# Fitting a nanobody to a bacterial PIN domain-containing protein

The site on this bacterial PIN domain-containing protein poses a mixed chemical problem. Its helices present nonpolar side chains, while the adjoining loops offer polar groups and exposed backbone. A binder must cover the first kind of surface without stranding the hydrogen-bonding groups of the second. None of the binders here has been made or assayed, and all structures and binding effects are predictions.

The target sequence is: MTGLDTNVLLRYLTQDDPAQFRRAAALIDEVVARGERCAIGVVVCCELVWVLRDKYGADRATVAGVLEAILRTTHFVVEDKDLVRRALEDYRRGPGDFADYLMGWRNRRAGCESTATFDRALKGSDLFVLL

The starting nanobody is: QVQLVESGGALVQPGGSLRLSCAASGFVSSKSLRRWYRQAPGKEREWVAGMLGIFGVQSYEDSVKGRFTISRDDARNTVYLQMNSLKPEDTAVYYCNVYSGGNYWGQGTQVTVSS

Modelled complex:
Amino acid sequence: MTGLDTNVLLRYLTQDDPAQFRRAAALIDEVVARGERCAIGVVVCCELVWVLRDKYGADRATVAGVLEAILRTTHFVVEDKDLVRRALEDYRRGPGDFADYLMGWRNRRAGCESTATFDRALKGSDLFVLL
Amino acid sequence: QVQLVESGGALVQPGGSLRLSCAASGFVSSKSLRRWYRQAPGKEREWVAGMLGIFGVQSYEDSVKGRFTISRDDARNTVYLQMNSLKPEDTAVYYCNVYSGGNYWGQGTQVTVSS
Repeated sequence: MTGLDTNVLLRYLTQDDPAQFRRAAALIDEVVARGERCAIGVVVCCELVWVLRDKYGADRATVAGVLEAILRTTHFVVEDKDLVRRALEDYRRGPGDFADYLMGWRNRRAGCESTATFDRALKGSDLFVLL
Repeated sequence: QVQLVESGGALVQPGGSLRLSCAASGFVSSKSLRRWYRQAPGKEREWVAGMLGIFGVQSYEDSVKGRFTISRDDARNTVYLQMNSLKPEDTAVYYCNVYSGGNYWGQGTQVTVSS
């Protein structure tokens, strides 16, 4: 199983660097040809969201769709897939950032009753308590 | 370098349909972030729809959901906006955009919805 970093995944998805795309695609095809899968970490998911939002200027709906497509890709193994999916649902329904919702879910799984935040965009989530 | 040419704008009656095209030339991937914006007279330019990546993820502004559809033809490096059930408030100059190491814009195509 081979882990993908954010730039490899980004080049594969957008193809905006042809040389790096060809290298990323060849790697993924080889991994799949061996009957293996690619690992996508939670850090990579969060960084991908940030790059798409901050560098590409993609709207939240586009970013949510990309995460959904990654979750549906059978040759990708997403770390904490169940929590990533819950965070994606929160991201679609509320104004908070994806990484914050994911952090809230991971903290709850770790035994936290809530996560303290100054971010008022999170006030609608049971995961958080505003300070 | 990257050039975008919109076409398909016209005068139509309320309830009508139009299909806008945005052909890209120069070096740009058909999988790059492609967007449609519109600008009504005296208003700021607003985002309408977007498409991104190998998965062809589509997204829409709430006011056009269910009426507008973004699509692409990878072989022609062209993005389309199918606009159905057009309303007078859809009257605007429509611009296409691509992000490829920076933002590139077309010159726009006029859509007018009027009796």

Numbering runs sequentially along each chain, not by an antibody scheme. Every swap is in the binder, and each design is compared with the parent sequence, the best one so far. Because swaps come in groups, their individual roles can only be inferred.

## The CDR2 tip and its neighbours

The first design is I54F/V57I. In CDR2, I54 rests against target Y12 and L13 and shares a backbone hydrogen bond with L13, while V57 lies on target T62, G65 and V66. As far as predicted binding goes, the pair is highly detrimental, and the parent sequence stays. No reliable complex emerges. Both side chains grow, so crowding is plausible, perhaps where residue 57 meets the helix.

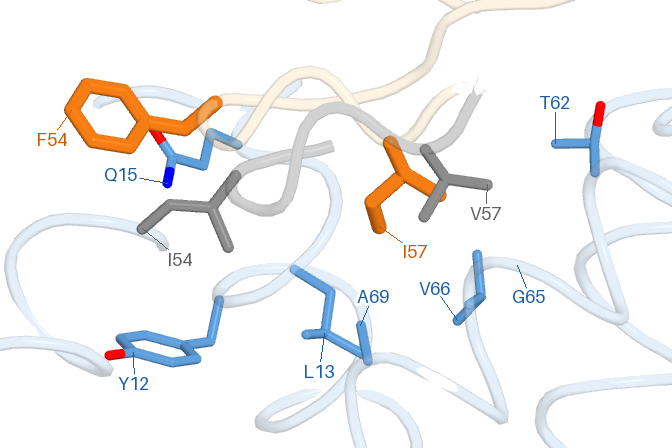
I54F/V57I near target Y12, L13, T62 and V66, with old side chains gray, new ones orange and target residues blue. In every panel, a dashed line is a polar contact in that particular model; only those that persist from model to model count as bonds in the text.

In K31Q/L52H, the outgoing lysine touches target Q15, and the leucine meets the target's own L52, T62 and V66. Carrying these swaps, the binder is expected to bind far less readily. Its position becomes uncertain, possibly because a polar histidine ring suits that largely nonpolar patch poorly.

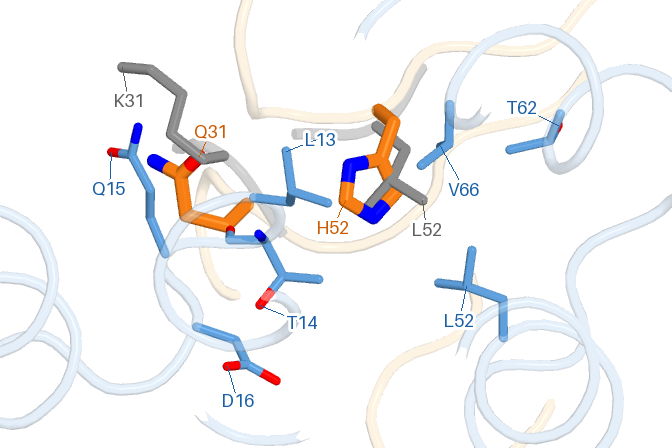
K31Q/L52H with target Q15, L52, T62 and V66.

G53D/S59R replaces a glycine that grazes target L13 and a serine that sits against target A61 and T62, hydrogen-bonding to the latter. Our model estimates that this greatly diminishes binding, and it finds no dependable arrangement. Both swaps put a larger, charged group where a small residue approaches the target.

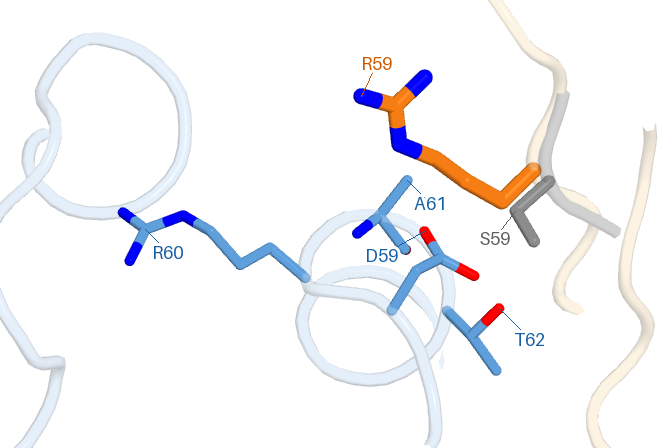
S59R, overlaid on the earlier design's pose, near target D59, A61 and T62.

S29N/R35E/F55I alters three contacts: S29 with target Q15, the hydrogen bond from R35 to the backbone of target G57, and F55 with target L13 and A69. With these in place, the computed binder falls far short of the parent sequence and has no settled pose. Glutamate cannot donate a hydrogen bond as arginine does, which may contribute.

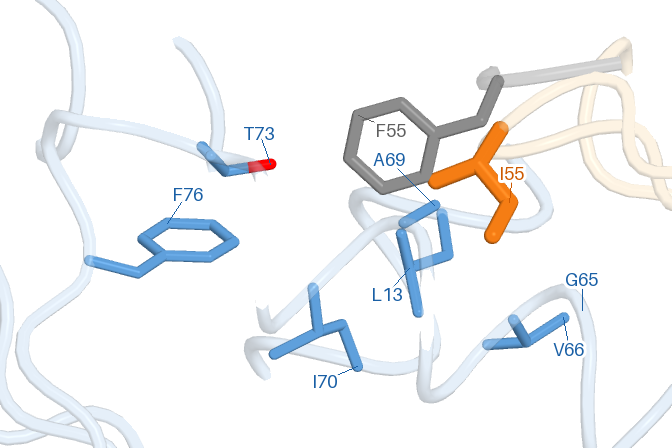
F55I, overlaid on the earlier design's pose, near target L13, A69 and I70.

Next is F27E/R35S/I54P. F27 has no lasting contact, whereas R35 and I54 bond to the backbone of target G57 and L13, respectively. The result is predicted to be a much looser binder, with no trustworthy placement. Serine is probably too short to replace arginine, and proline lacks a backbone NH and restricts the loop's shape.

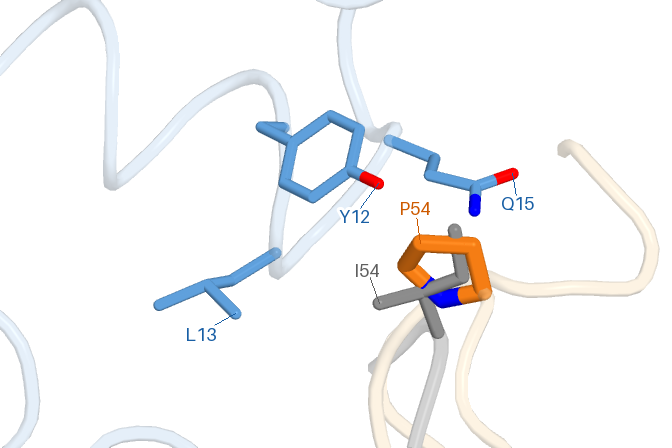
I54P beside target Y12, L13 and Q15.

## CDR1 and the target's backbone

S32N/R35K/I54W changes the same two backbone partners, along with S32, which only brushes target T14 and D16. For predicted binding, the combination is beneficial, and it becomes the parent sequence.

N32 forms a backbone-to-backbone hydrogen bond with target T14. K35 bonds to the backbone of target Y56 and lies against G57. W54 loses the backbone bond to target L13 but spreads across L13, A69, I70 and F76. Nearby, binder L33 gains target T62, binder L52 leaves target L52 and T62, and F55 leaves target L13. Broader nonpolar coverage and the new polar anchors could each help. Since tryptophan fits, bulk at 54 alone is unlikely to explain the first design.

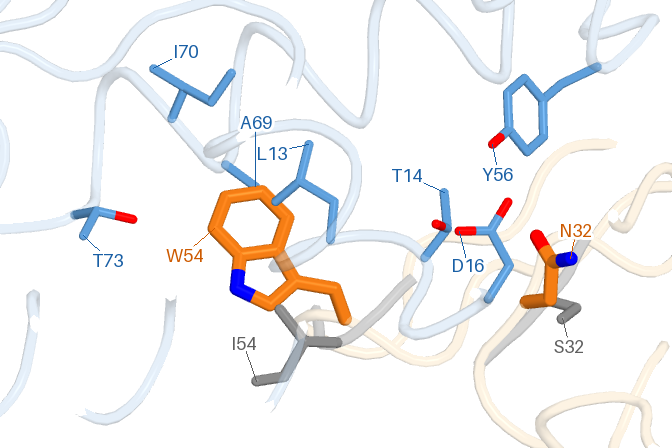
S32N/I54W with target L13, T14, A69 and I70.

S29R/L33P/F55W replaces residues that touch target Q15 (S29), target Y56, A58 and T62 (L33), and target A69 (F55). The binder is now predicted to engage much less readily, and its docking is unresolved. Proline may distort CDR1 while removing leucine's reach, although either larger newcomer could also interfere.

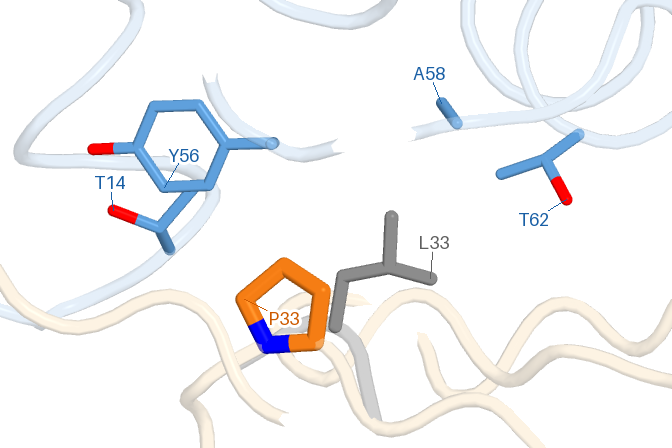
L33P, overlaid on the earlier design's pose, near target Y56, A58 and T62.

F27N/F55S removes two aromatic rings, the first without a steady partner and the second resting on target A69. The model estimates a steep loss of binding and yields no convincing complex. Serine may be too short to cover the helix there.

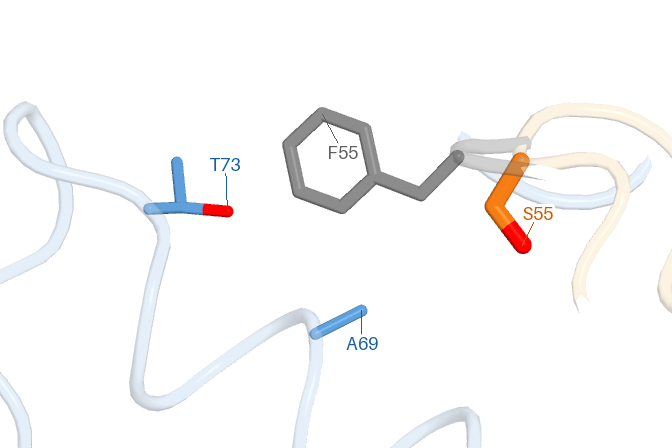
F55S, overlaid on the earlier design's pose, beside target A69 and T73.

N32K/S59R changes the residue bonded to the backbone of target T14 and the serine that, in this parent sequence, hydrogen-bonds to target D59 and T62. With both in place, the binder appears in the calculation to underperform severely, with no clear pose. Arginine might seem a natural partner for target D59, but S59R has now featured in two large predicted losses, suggesting that fit matters more here than charge.

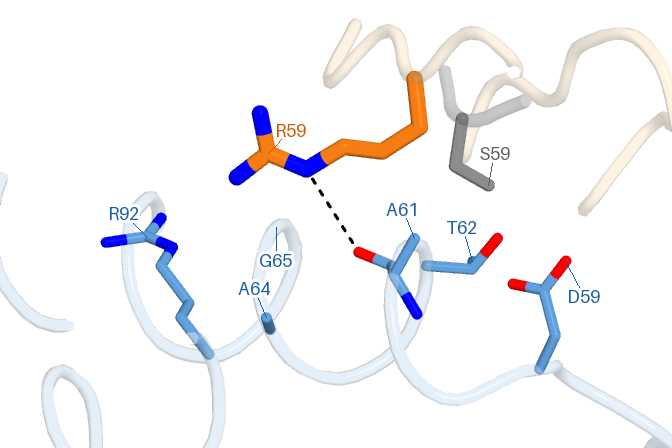
S59R near target D59, A61 and T62.

## The rim around target Q15

F27Y/Q58K concerns two residues that make no steady contact with the target. The resulting design is predicted to be a tighter binder, and both swaps are carried forward. Y27 hydrogen-bonds to the backbone of target Q15 and lies against D16 and P18, while K58 stays clear. The added hydroxyl is a plausible source of the gain, though an indirect effect of the lysine cannot be excluded.

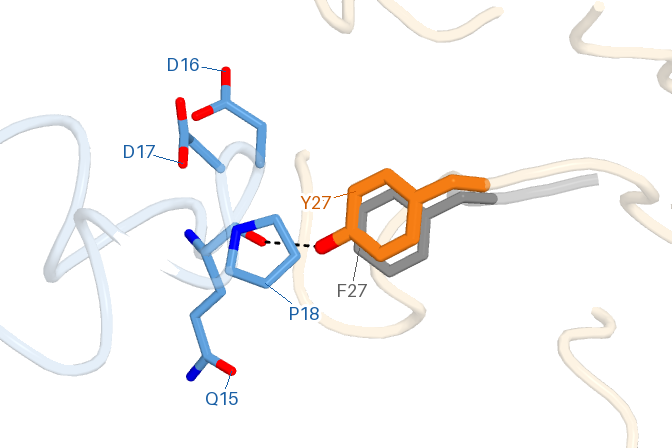
F27Y beside target Q15, D16 and P18.

S29N/N32G replaces the serine against target Q15 and the asparagine whose backbone pairs with target T14. In computed binding, the change is strongly detrimental, leaving the complex ill-defined. Glycine retains the backbone groups but may make the loop too flexible. S29N, present in an earlier loss, is also suspect.

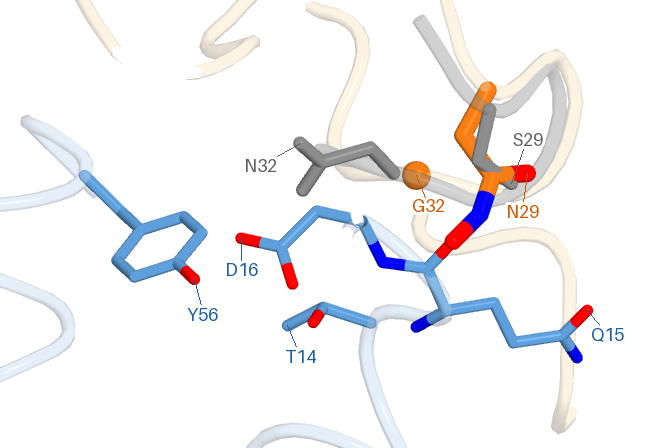
S29N/N32G with target T14, Q15 and D16.

K31N/W54I changes the lysine on target Q15 and the tryptophan that now spans target Y12, L13, A69, I70 and F76. This binder is expected to bind about as before, and the parent sequence is kept. N31 adds a hydrogen bond to target Q15. I54 reaches only target Y12 and L13, but F55 picks up L13 and I70. Contact with target T14 is lost by binder L52 and gained by N32. Neighbours thus seem able to compensate for the missing tryptophan.

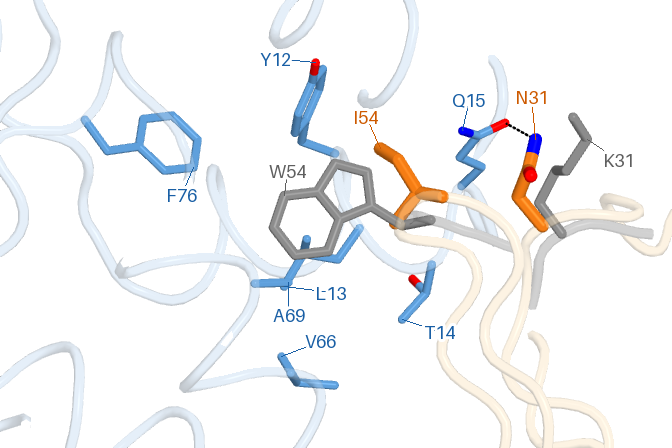
K31N/W54I with target Y12, L13, Q15, A69 and F76.

N32M/L52V changes two neighbours of target T14: N32 bonds to its backbone, and binder L52 leans against it. The model estimates that binding is sharply diminished. M32 keeps the backbone bond and touches target D16, but V52 only skims target L13, T62 and V66, and K35 loses contact with target G57. Valine may underfill the space, and preserving the backbone bond is evidently not enough.

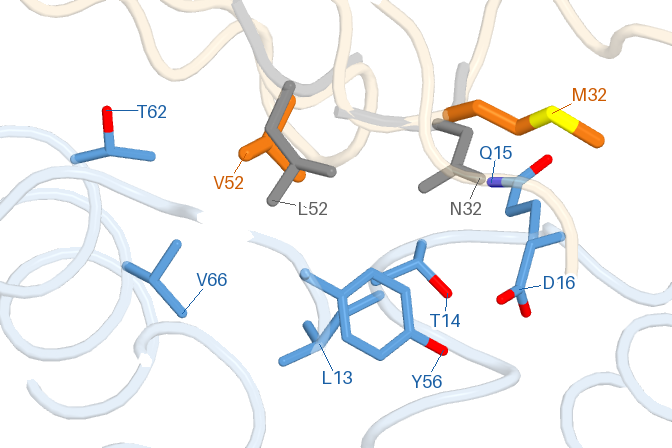
N32M/L52V with target L13, T14, D16, T62 and V66.

## The helix face and its flanks

K31N/S59Y replaces K31, on target Q15, and S59, which nestles against target A61 and hydrogen-bonds to T62. With these swaps, the modelled binder falls well below the parent sequence and cannot be placed reliably. K31N was tolerated alongside W54I, so the bulky tyrosine is the likelier cause.

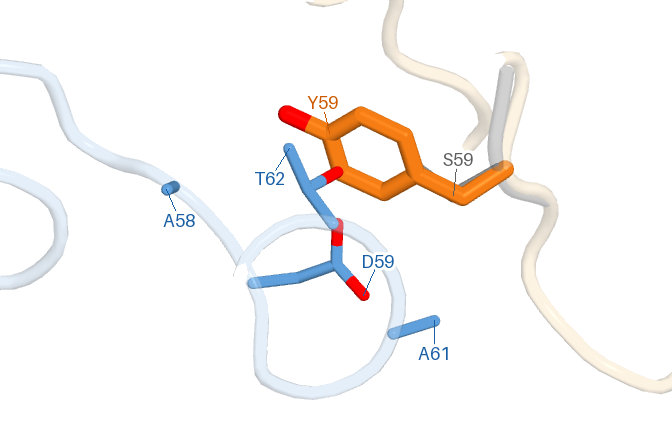
S59Y, overlaid on the earlier design's pose, near target D59, A61 and T62.

L33V/S59N/S100R changes that serine again, together with L33, on target Y56, A58 and T62, and S100 of CDR3, which grazes target D16. The prediction is a far looser binder with no well-defined pose. Even asparagine may be too large at 59, but the shorter valine or the new arginine could equally be responsible.

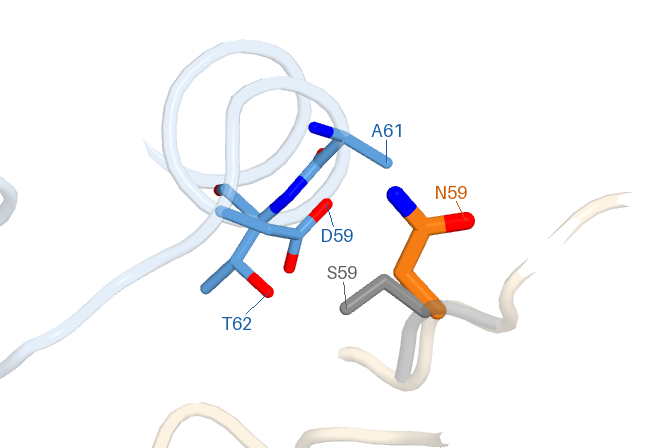
S59N, overlaid on the earlier design's pose, beside target D59, A61 and T62.

Y27N/F55R removes the tyrosine that meets target Q15, D16 and P18 and the phenylalanine on target A69. As far as predicted binding goes, this is beneficial, and the design becomes the parent sequence. N27 barely reaches target P18, and R55 still rests on target A69. The contacts do not explain the gain. Arginine's long stem may cover the alanine while its charge stays in water. Tolerance of N27 also points to F55S as the likelier problem in F27N/F55S.

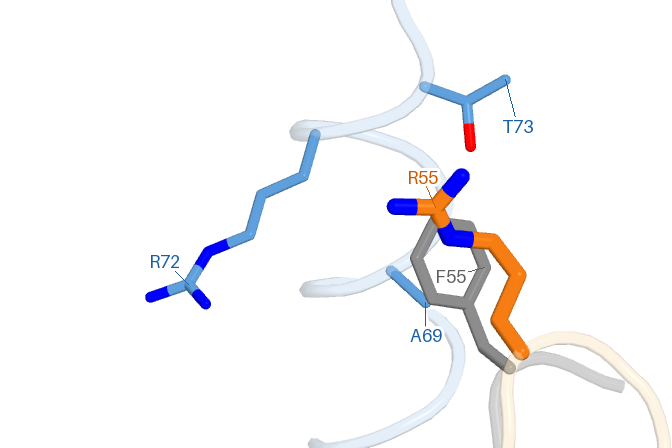
F55R beside target A69, R72 and T73.

In S29N/L52M/S100A, the outgoing S29 now hydrogen-bonds to the backbone of target Q15, binder L52 touches target L13 and T14, and S100 brushes target D16. The binder is predicted to bind far less readily, so the parent sequence stands. M52 extends to target T62 and V66, K35 gains a bond to the backbone of target G57, and N32 touches target D16. However, N29 scarcely meets target Q15, A100 has no steady partner, N32 loses its bond to target T14, and L33 leaves target T62. The added contacts apparently cannot offset a loosened CDR1.

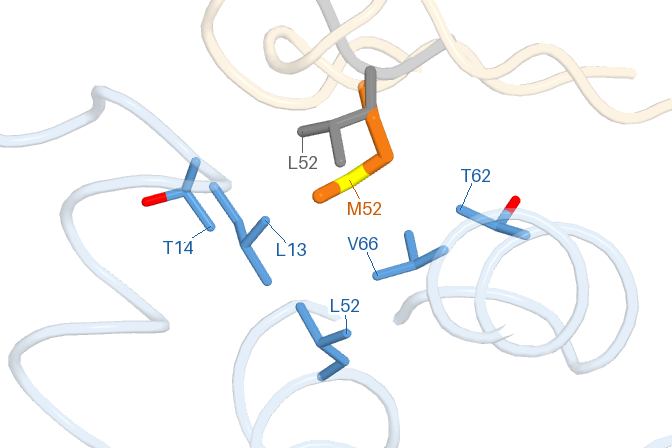
L52M with target L13, T14, L52, T62 and V66.

## The assembled interface

The best design overall differs from the start by F27N/S32N/R35K/I54W/F55R/Q58K. It is predicted to bind far better, and its interface is modelled with confidence.

Its sequence is: QVQLVESGGALVQPGGSLRLSCAASGNVSSKNLRKWYRQAPGKEREWVAGMLGWRGVKSYEDSVKGRFTISRDDARNTVYLQMNSLKPEDTAVYYCNVYSGGNYWGQGTQVTVSS

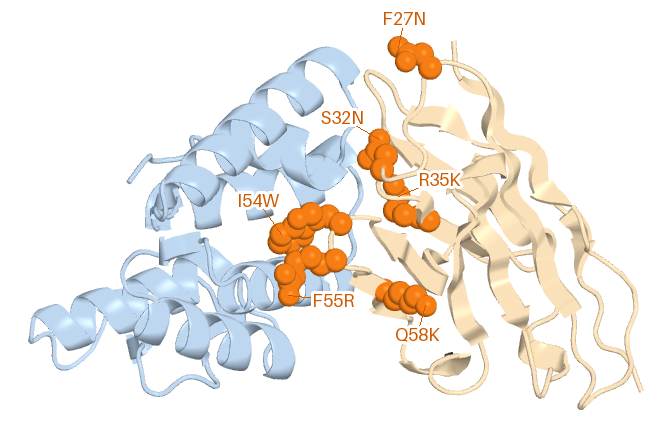
The final complex, with the target pale blue, the binder pale orange and side chains that differ from the start as orange spheres.

## What this target wants

The predictions favor a nonpolar CDR2 core. Binder W54 covers target Y12, L13, A69, I70 and F76, although isoleucine can serve when neighbours compensate. Leucine suits binder positions 33 and 52, and V57 fits against target G65 and V66. Position 55 accepts phenylalanine or arginine over target A69.

Around that core, they favor hydrogen bonds to the target's backbone: binder S29 to Q15, N32 to T14, K35 to Y56 and Y37 to G57. A long, positive donor suits position 35, and a small serine suits 59, against target A61 and T62. Binder W47, on target D59 and A61, and Y99, on target K55 and Y56, complete the footprint but were never varied. Positions 27 and 31 appear more forgiving.

The changes to avoid, on these predictions, are larger residues at 29 or 59, replacements for leucine at 33 or 52, loss of the positive charge at 35, and proline in the contact loops. Each appears only alongside other swaps, so these cautions remain inferences.